The binder covers a mostly helical face of its target, the N-terminal replication region DNA-binding domain of a Ferrimonas protein. This surface includes a short loop and mixes nonpolar side chains with lysine, arginine and glutamine. The binder is a helical minibinder of 86 residues. All structures and binding effects described here are a model's predictions, presumably reasonable but not measured.

Target sequence: MNQDILLALAKLHHQGHEVTLARLKGAATGRHPMPALIQAIKAYQADPQAVLAQLPLPETPPSPAPQQEDRLAQLERQVALLSARLEALEAKLR

Starting binder sequence: SSPYEVLFNILVKDGIAEGKSKKEAEEEARRAIRYHRPDIEEDALELAAEAGVPAGEKPSDAQILAVIAQFSPEQRKPFRELARLQ

Predicted structure:
Amino acid sequence: MNQDILLALAKLHHQGHEVTLARLKGAATGRHPMPALIQAIKAYQADPQAVLAQLPLPETPPSPAPQQEDRLAQLERQVALLSARLEALEAKLR
Amino acid sequence: SSPYEVLFNILVKDGIAEGKSKKEAEEEARRAIRYHRPDIEEDALELAAEAGVPAGEKPSDAQILAVIAQFSPEQRKPFRELARLQ
């Protein structure tokens, strides 16, 4: 699954929002084809923790061209990533 | 035929091929189209804008067909299934 879509799913999951096509499009960076977004939503509904477990651990703040304001956004995405991954791992240990 | 009639016939054929009755396949197709229509039309405008075509407030039939064409046969199944609880 595309990493941008995974990060958007993690953000919606952490915020407690229902995962809809509109929210996923708004949370994702860039445009994604409708079939890919629908497949991602279906996979999330079937097993949210399995989907979120696909998130890689961040090694450094990922940014192709970071700005000063963008550093806060990067840290927020890193926190969402780590939180979702911890939640997914905890679900697997149950 | 409208682009939604084209989509309806494709989805009914898919449902029948999966072993559904004609009635069940038609009901599933109607739910899927009703559920996804706003998103299809929004994506049609976005896809047109990416191609450099200024879009009005509503997509043309051709722009809607372009969105429908993005779906492979395998991708049409999640499309129908996401609407199932409607």
């Amino acid at each position: 699954m595309n990493q941008d879509i995974l990060l958007a799913l993690a953000k919606l999951h952490h915020q407690g929002h229902e995962v809809t096509l509109a929210r996923l499009k708004g949370a994702a960076t860039g445009r994604h084809p409708m079939p890919a977004l629908i497949q991602a939503i279906k996979a999330y509904q079937a097993d949210p923790q399995a989907v979120l477990a696909q998130l890689p651990l961040p090694e450094t703040p990922p940014s192709p061209a970071p700005q000063q304001e963008d550093r806060l956004a990067q840290l927020e995405r890193q926190v969402a990533l780590l939180s979702a991954r911890l939640e997914a791992l905890e679900a697997k240990l149950r | 035929s409208s682009p939604y009639e084209v989509l309806f016939n494709i989805l009914v054929k898919d449902g029948i091929a999966e072993g559904k009755s004609k009635k069940e396949a038609e009901e599933e197709a109607r739910r899927a189209i009703r559920y996804h229509r706003p998103d299809i039309e929004e994506d049609a405008l976005e896809l047109a804008a990416e191609a450099g075509v200024p879009a009005g407030e509503k997509p043309s039939d051709a722009q809607i067909l372009a969105v429908i064409a993005q779906f492979s046969p395998e991708q049409r199944k999640p499309f129908r299934e996401l609407a199932r609880l409607q």

Each trial is compared with the baseline, the best design up to that point.

## Trial 1: position 42

The binder's E42, in helix 2, forms a salt bridge with target K25 and is mutated to Q. Predicted affinity decreases sharply relative to the starting design, which remains the baseline. The model cannot place the variant reliably. Glutamine keeps the size of glutamate but not its charge, suggesting that this design depends on an acid near K25.

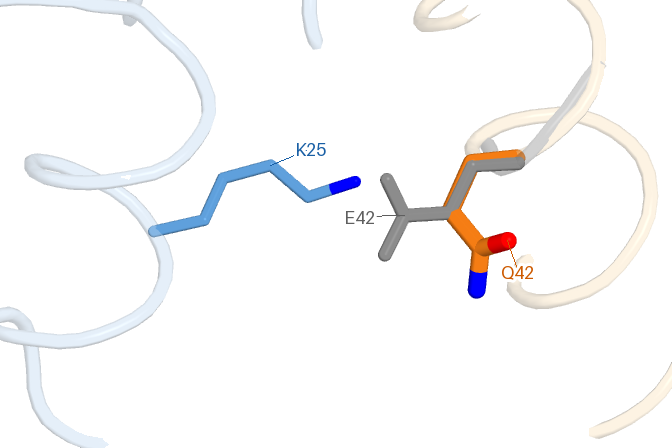
E to Q at position 42, overlaid on the earlier pose beside target K25, with the old side chain gray, the new one orange and the target blue. Throughout, dashed lines are the polar contacts of just the one model drawn; the discussion ignores those that don't recur across predictions.

## Trial 2: position 43

D to E at position 43 lengthens a helix 2 acid that pairs with target R31. On this prediction, binding would be stronger, and the variant becomes the baseline. Binder E43 bridges both K25 and R31 of the target and rests against its M34, while binder E42 loses its bridge to K25. The extra methylene probably lets one carboxylate reach both basic groups.

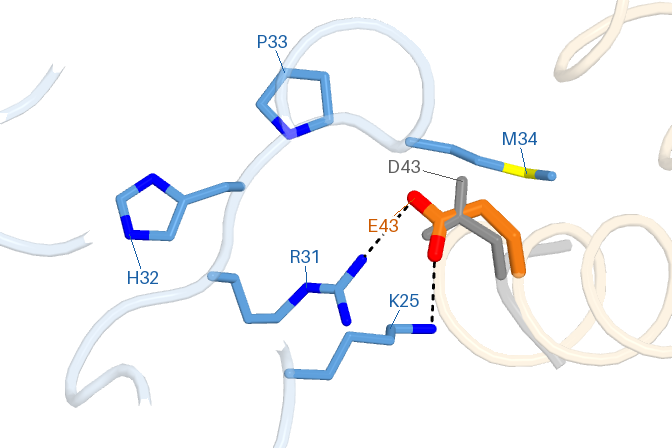
D to E at position 43, with target K25, R31 and M34.

## Trial 3: position 71

Binder F71, in the loop between helices 3 and 4, lies against target M34, P35 and I38. If it were mutated to M, binding would probably be severely compromised, so F71 stays. No dependable bound arrangement emerges. Methionine is also nonpolar, but its flexible chain may be a poor substitute for a flat ring on this patch.

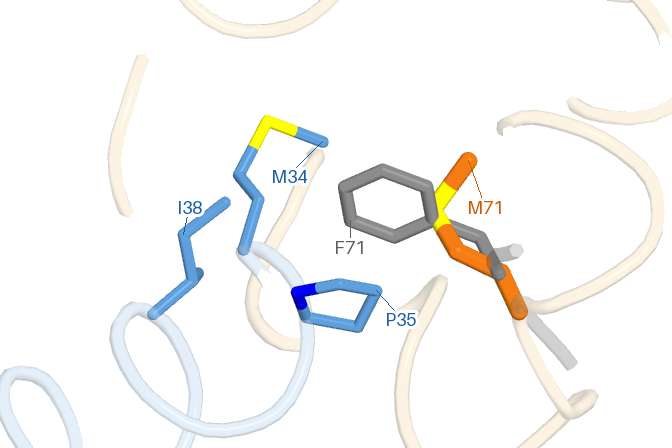
F to M at position 71, with target M34, P35 and I38.

## Trial 4: position 46

E to K at position 46 reverses a helix 2 charge that pairs with target K25 and R31. Modeling suggests that the binder loses much of its affinity, and the mutation is dropped. The lysine only grazes R31, and target K25 trades binder E43 for binder D39 and E42. A positive charge near these basic residues presumably brings repulsion where there was attraction.

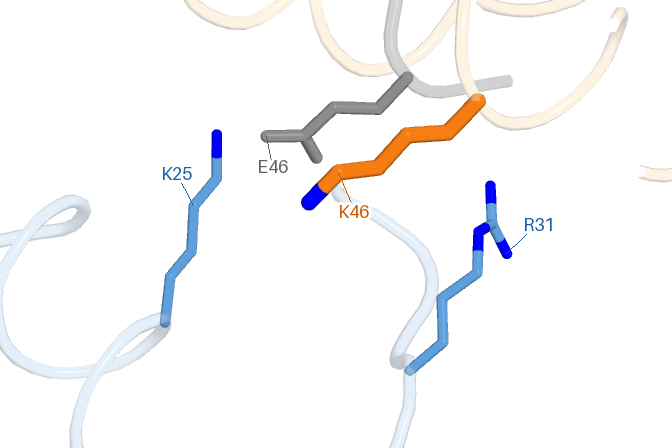
E to K at position 46, with target K25 and R31.

## Trial 5: position 43

Binder E43, which bridges target K25 and R31 and touches M34, is mutated to Y. Predicted affinity decreases, and the baseline keeps E43. The tyrosine contacts target K25, P33 and M34 and hydrogen bonds to the backbone of H32, while binder E42 pairs with K25 again. These contacts apparently do not make up for the lost charge.

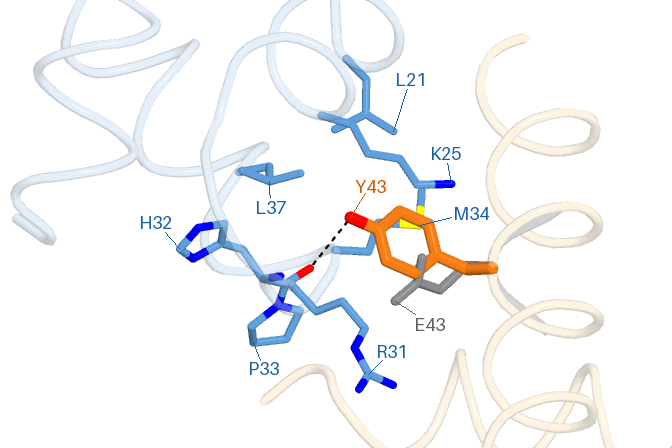
E to Y at position 43, with target K25, R31, H32, P33 and M34.

## Trial 6: position 39

D to F at position 39 replaces a helix 2 acid that touches target L21. The mutation is predicted to make binding weaker and is not kept. The ring reaches target L21, A22 and M34, but K25 switches from binder E43 to E42. Disturbing that pairing, or removing an acid near a basic patch, may cost more than the added nonpolar contact returns.

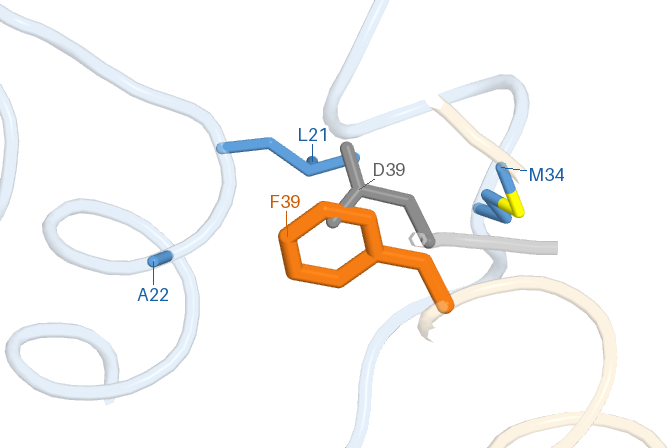
D to F at position 39, with target L21, A22 and M34.

## Trial 7: positions 78 and 81

P to V at position 78 is combined with E to Y at position 81, both in helix 4, where the original residues contact target K42. With both mutations, binding would probably be badly compromised, and neither is retained. The variant's placement is uncertain. Valine's branching or the loss of an acid near K42 could be responsible, but the trial cannot separate them.

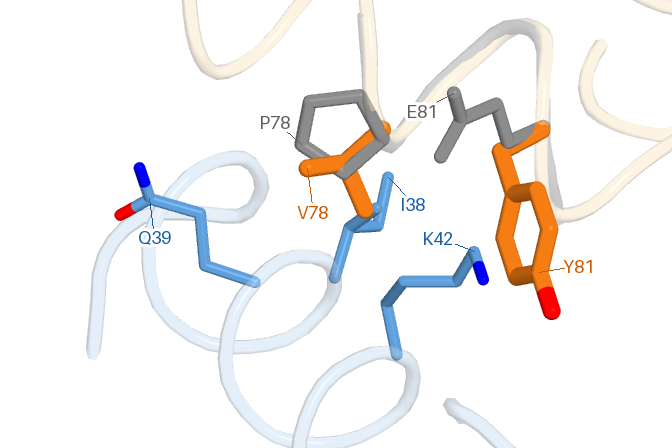
P to V at position 78 and E to Y at position 81, overlaid on the earlier pose with target I38, Q39 and K42.

## Trial 8: positions 36 and 50

In helix 2, H to L at position 36 accompanies E to D at position 50. The histidine touches target I38, and the glutamate lies along target R31 in a salt bridge. Modeling suggests a large loss of affinity, so the baseline stands. No trustworthy complex is obtained. The shorter acid may fall short of R31, or leucine may fit less well than histidine.

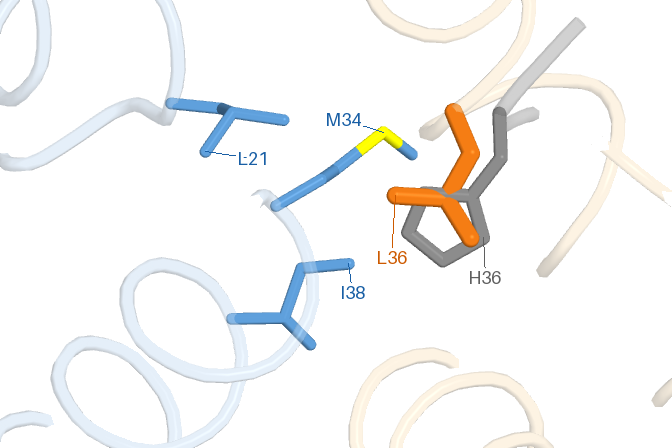
H to L at position 36, with target L21, M34 and I38.

## Trial 9: position 46

Binder E46, salt-bridged to target K25 and R31, is mutated to R. Predicted affinity falls steeply, and E46 is kept. The arginine lies against R31, bringing like charges together. Binder E43 loses its bridges to both target residues, and binder D39 and E42 take over K25. As with lysine, a positive charge here seems to disrupt the surrounding network.

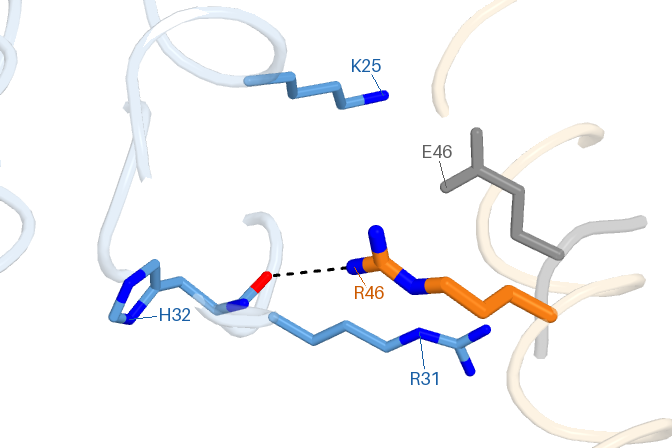
E to R at position 46, with target K25, R31 and H32.

## Trial 10: position 82

L to Q at position 82 alters a helix 4 residue that sits against target I38 and I41. On this prediction, binding would be much weaker, so the leucine stays. The glutamine hydrogen bonds to target Q45 but leaves both isoleucines. An exposed hydrogen bond, which competes with water, is probably a poor exchange for covering nonpolar surface.

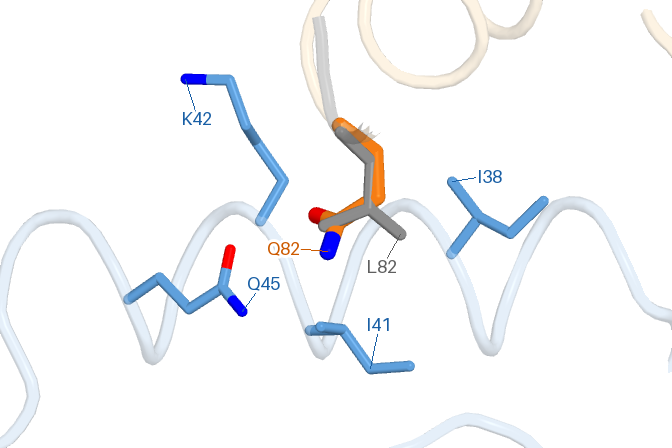
L to Q at position 82, with target I38, I41, K42 and Q45.

## Trial 11: position 81

Binder E81 contacts target K42 without a salt bridge in the current baseline. If it were mutated to W, binding would probably be improved, and this variant becomes the baseline. The indole spreads across target K42, Q45 and A46. Binder F79 now meets target I38 and binder R84 hydrogen bonds to target Q45, although binder Q75 lets go of target Q39. The broad ring likely covers more of the target helix and settles helix 4 against it.

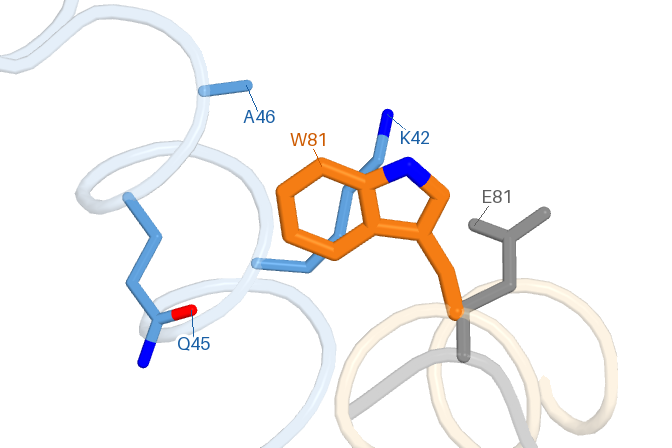
E to W at position 81, with target K42, Q45 and A46.

## Trial 12: position 81

W to Y at position 81 puts a smaller aromatic in place of the ring that spans target K42, Q45 and A46. In the model, the binder loses a great deal of affinity, so W81 remains. The tyrosine reaches only K42. Binder L82 loses target K42 and binder R84 loses target Q45, while binder Q75 regains target Q39. The indole's size and shape appear to matter more than aromaticity alone.

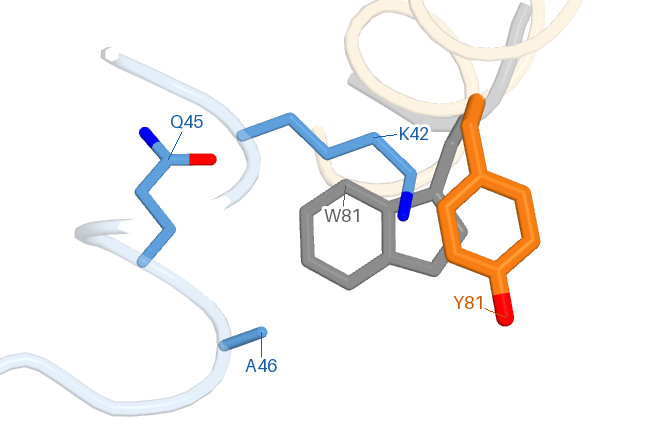
W to Y at position 81, with target K42, Q45 and A46.

## Trial 13: positions 45 and 66

L to K at position 45, in helix 2, is paired with A to K at position 66, in helix 3. Neither original residue contacts the target consistently. Predicted affinity increases, and both mutations enter the baseline. The lysines make no stable target contact either, so the interface does not explain the gain, and neither can be credited alone.

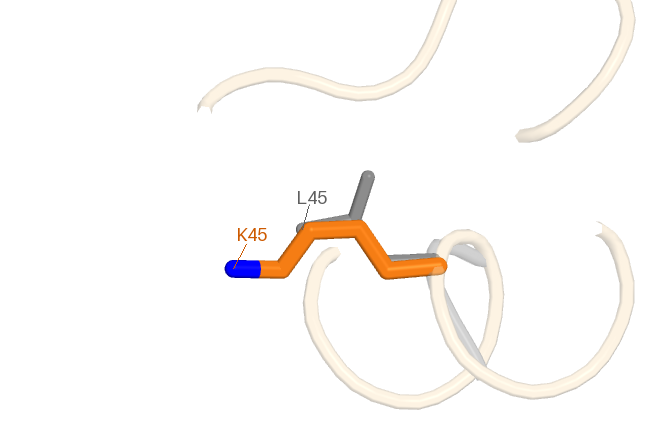
L to K at position 45, with no target residue close enough to be drawn.

## Trial 14: positions 47 and 71

L to E at position 47 is made together with F to W at position 71. The leucine, in helix 2, only brushes target R31, while the phenylalanine covers target M34, P35 and I38. The pair is predicted to make binding far weaker and is discarded. The model finds no convincing docking. Tryptophan may be too bulky here, or the new acid may unsettle the binder's fold.

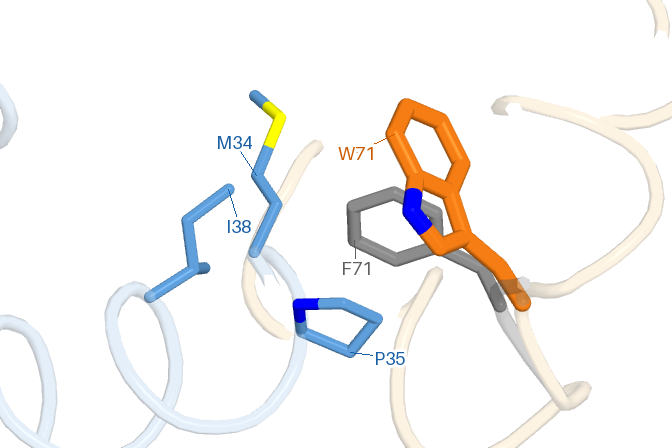
F to W at position 71, overlaid on the earlier pose with target M34, P35 and I38.

## Trial 15: positions 46 and 78

E to K at position 46 is combined with P to H at position 78. The glutamate bridges target K25 and R31, and the proline touches target Q39 and K42. If both were changed, binding would probably be greatly compromised, so the baseline is unchanged. The bound position is left unresolved. The charge reversal was already costly alone in trial 4, so little can be inferred about the histidine.

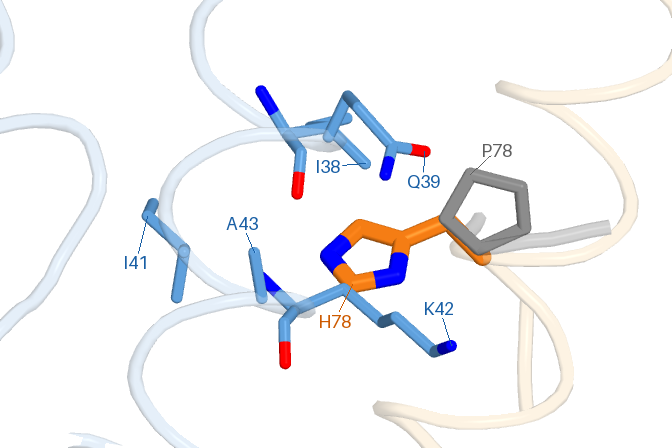
P to H at position 78, overlaid on the earlier pose with target I38, Q39 and K42.

## Trial 16: position 71

F to V at position 71 shrinks the side chain covering target M34, P35 and I38. Modeling suggests that the binder loses substantial affinity, and F71 is retained. No reliable complex forms in the prediction. Valine is probably too short to span the patch, and together with methionine it indicates that nonpolar character alone is insufficient.

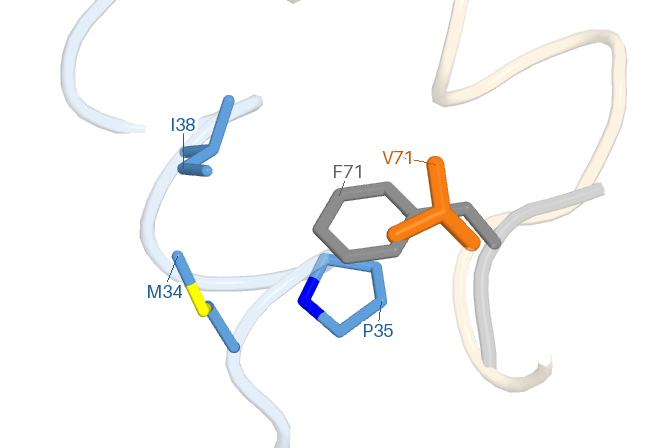
F to V at position 71, overlaid on the earlier pose with target M34, P35 and I38.

## Trial 17: position 43

E to I at position 43 replaces the acid that pairs with target K25 and R31 and touches M34. Predicted affinity decreases greatly, and the mutation is set aside. The variant cannot be positioned with confidence. Like tyrosine, isoleucine forms no salt bridge, but it also lacks tyrosine's reach and hydroxyl, which may explain the larger loss.

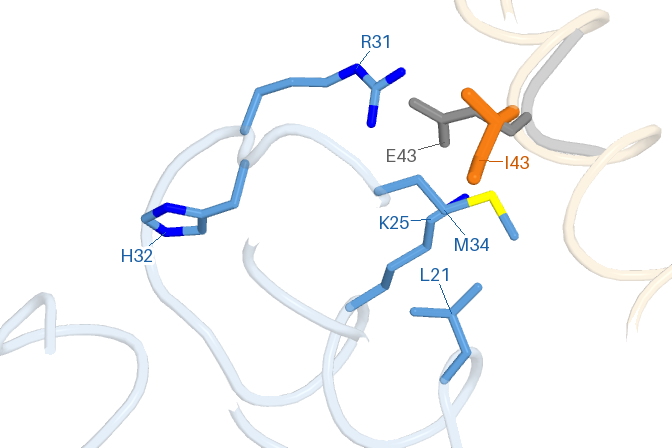
E to I at position 43, overlaid on the earlier pose with target K25, R31 and M34.

## Trial 18: position 78

Binder P78, against target Q39 and K42, is mutated to A. On this prediction, binding would be about the same, and the baseline keeps proline. Alanine still touches K42, while binder Q75 picks up target Q39 and binder E43 hydrogen bonds to the backbone of target M34. The proline ring seems dispensable when another small residue takes its place.

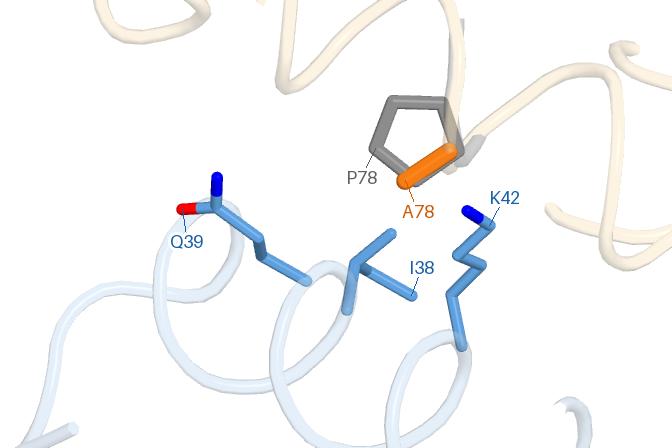
P to A at position 78, with target I38, Q39 and K42.

## The resulting design

The best design is that of trial 13, carrying D to E at position 43, L to K at position 45, A to K at position 66 and E to W at position 81. It is predicted to bind far better than the starting design, with a confidently modeled interface.

Final binder sequence: SSPYEVLFNILVKDGIAEGKSKKEAEEEARRAIRYHRPDIEEEAKELAAEAGVPAGEKPSDAQILKVIAQFSPEQRKPFRWLARLQ

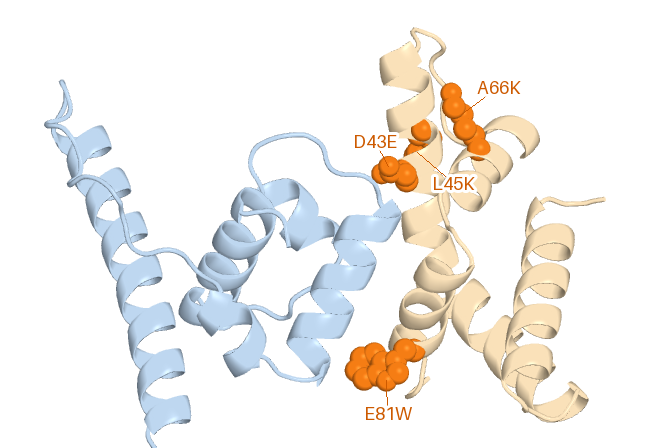
The final complex, with the target pale blue, the binder pale orange and side chains that differ from the start as orange spheres.

## What the predictions favor

Opposite target K25 and R31, the predictions favor a cluster of acids on binder helix 2. E43 and E46 each reach both residues, and E50 adds to the hold on R31. Glutamate is preferred at position 43 over aspartate, tyrosine or isoleucine, and basic residues at position 46 are strongly disfavored. Removing the acid at position 39 or 42 also lowers predicted affinity, the latter tested only in the starting design.

On the target's nonpolar patch, the model favors binder F71 over M34, P35 and I38, and binder L82 against I38 and I41. Methionine or valine at position 71 and glutamine at position 82 are best avoided. Farther along, binder W81 suits target K42, Q45 and A46 better than glutamate or tyrosine, and position 78 accepts proline or alanine. Overall, the predictions favor acids long enough to reach the basic patch and closely fitted nonpolar side chains beside it, and they disfavor adding contacts at the expense of either.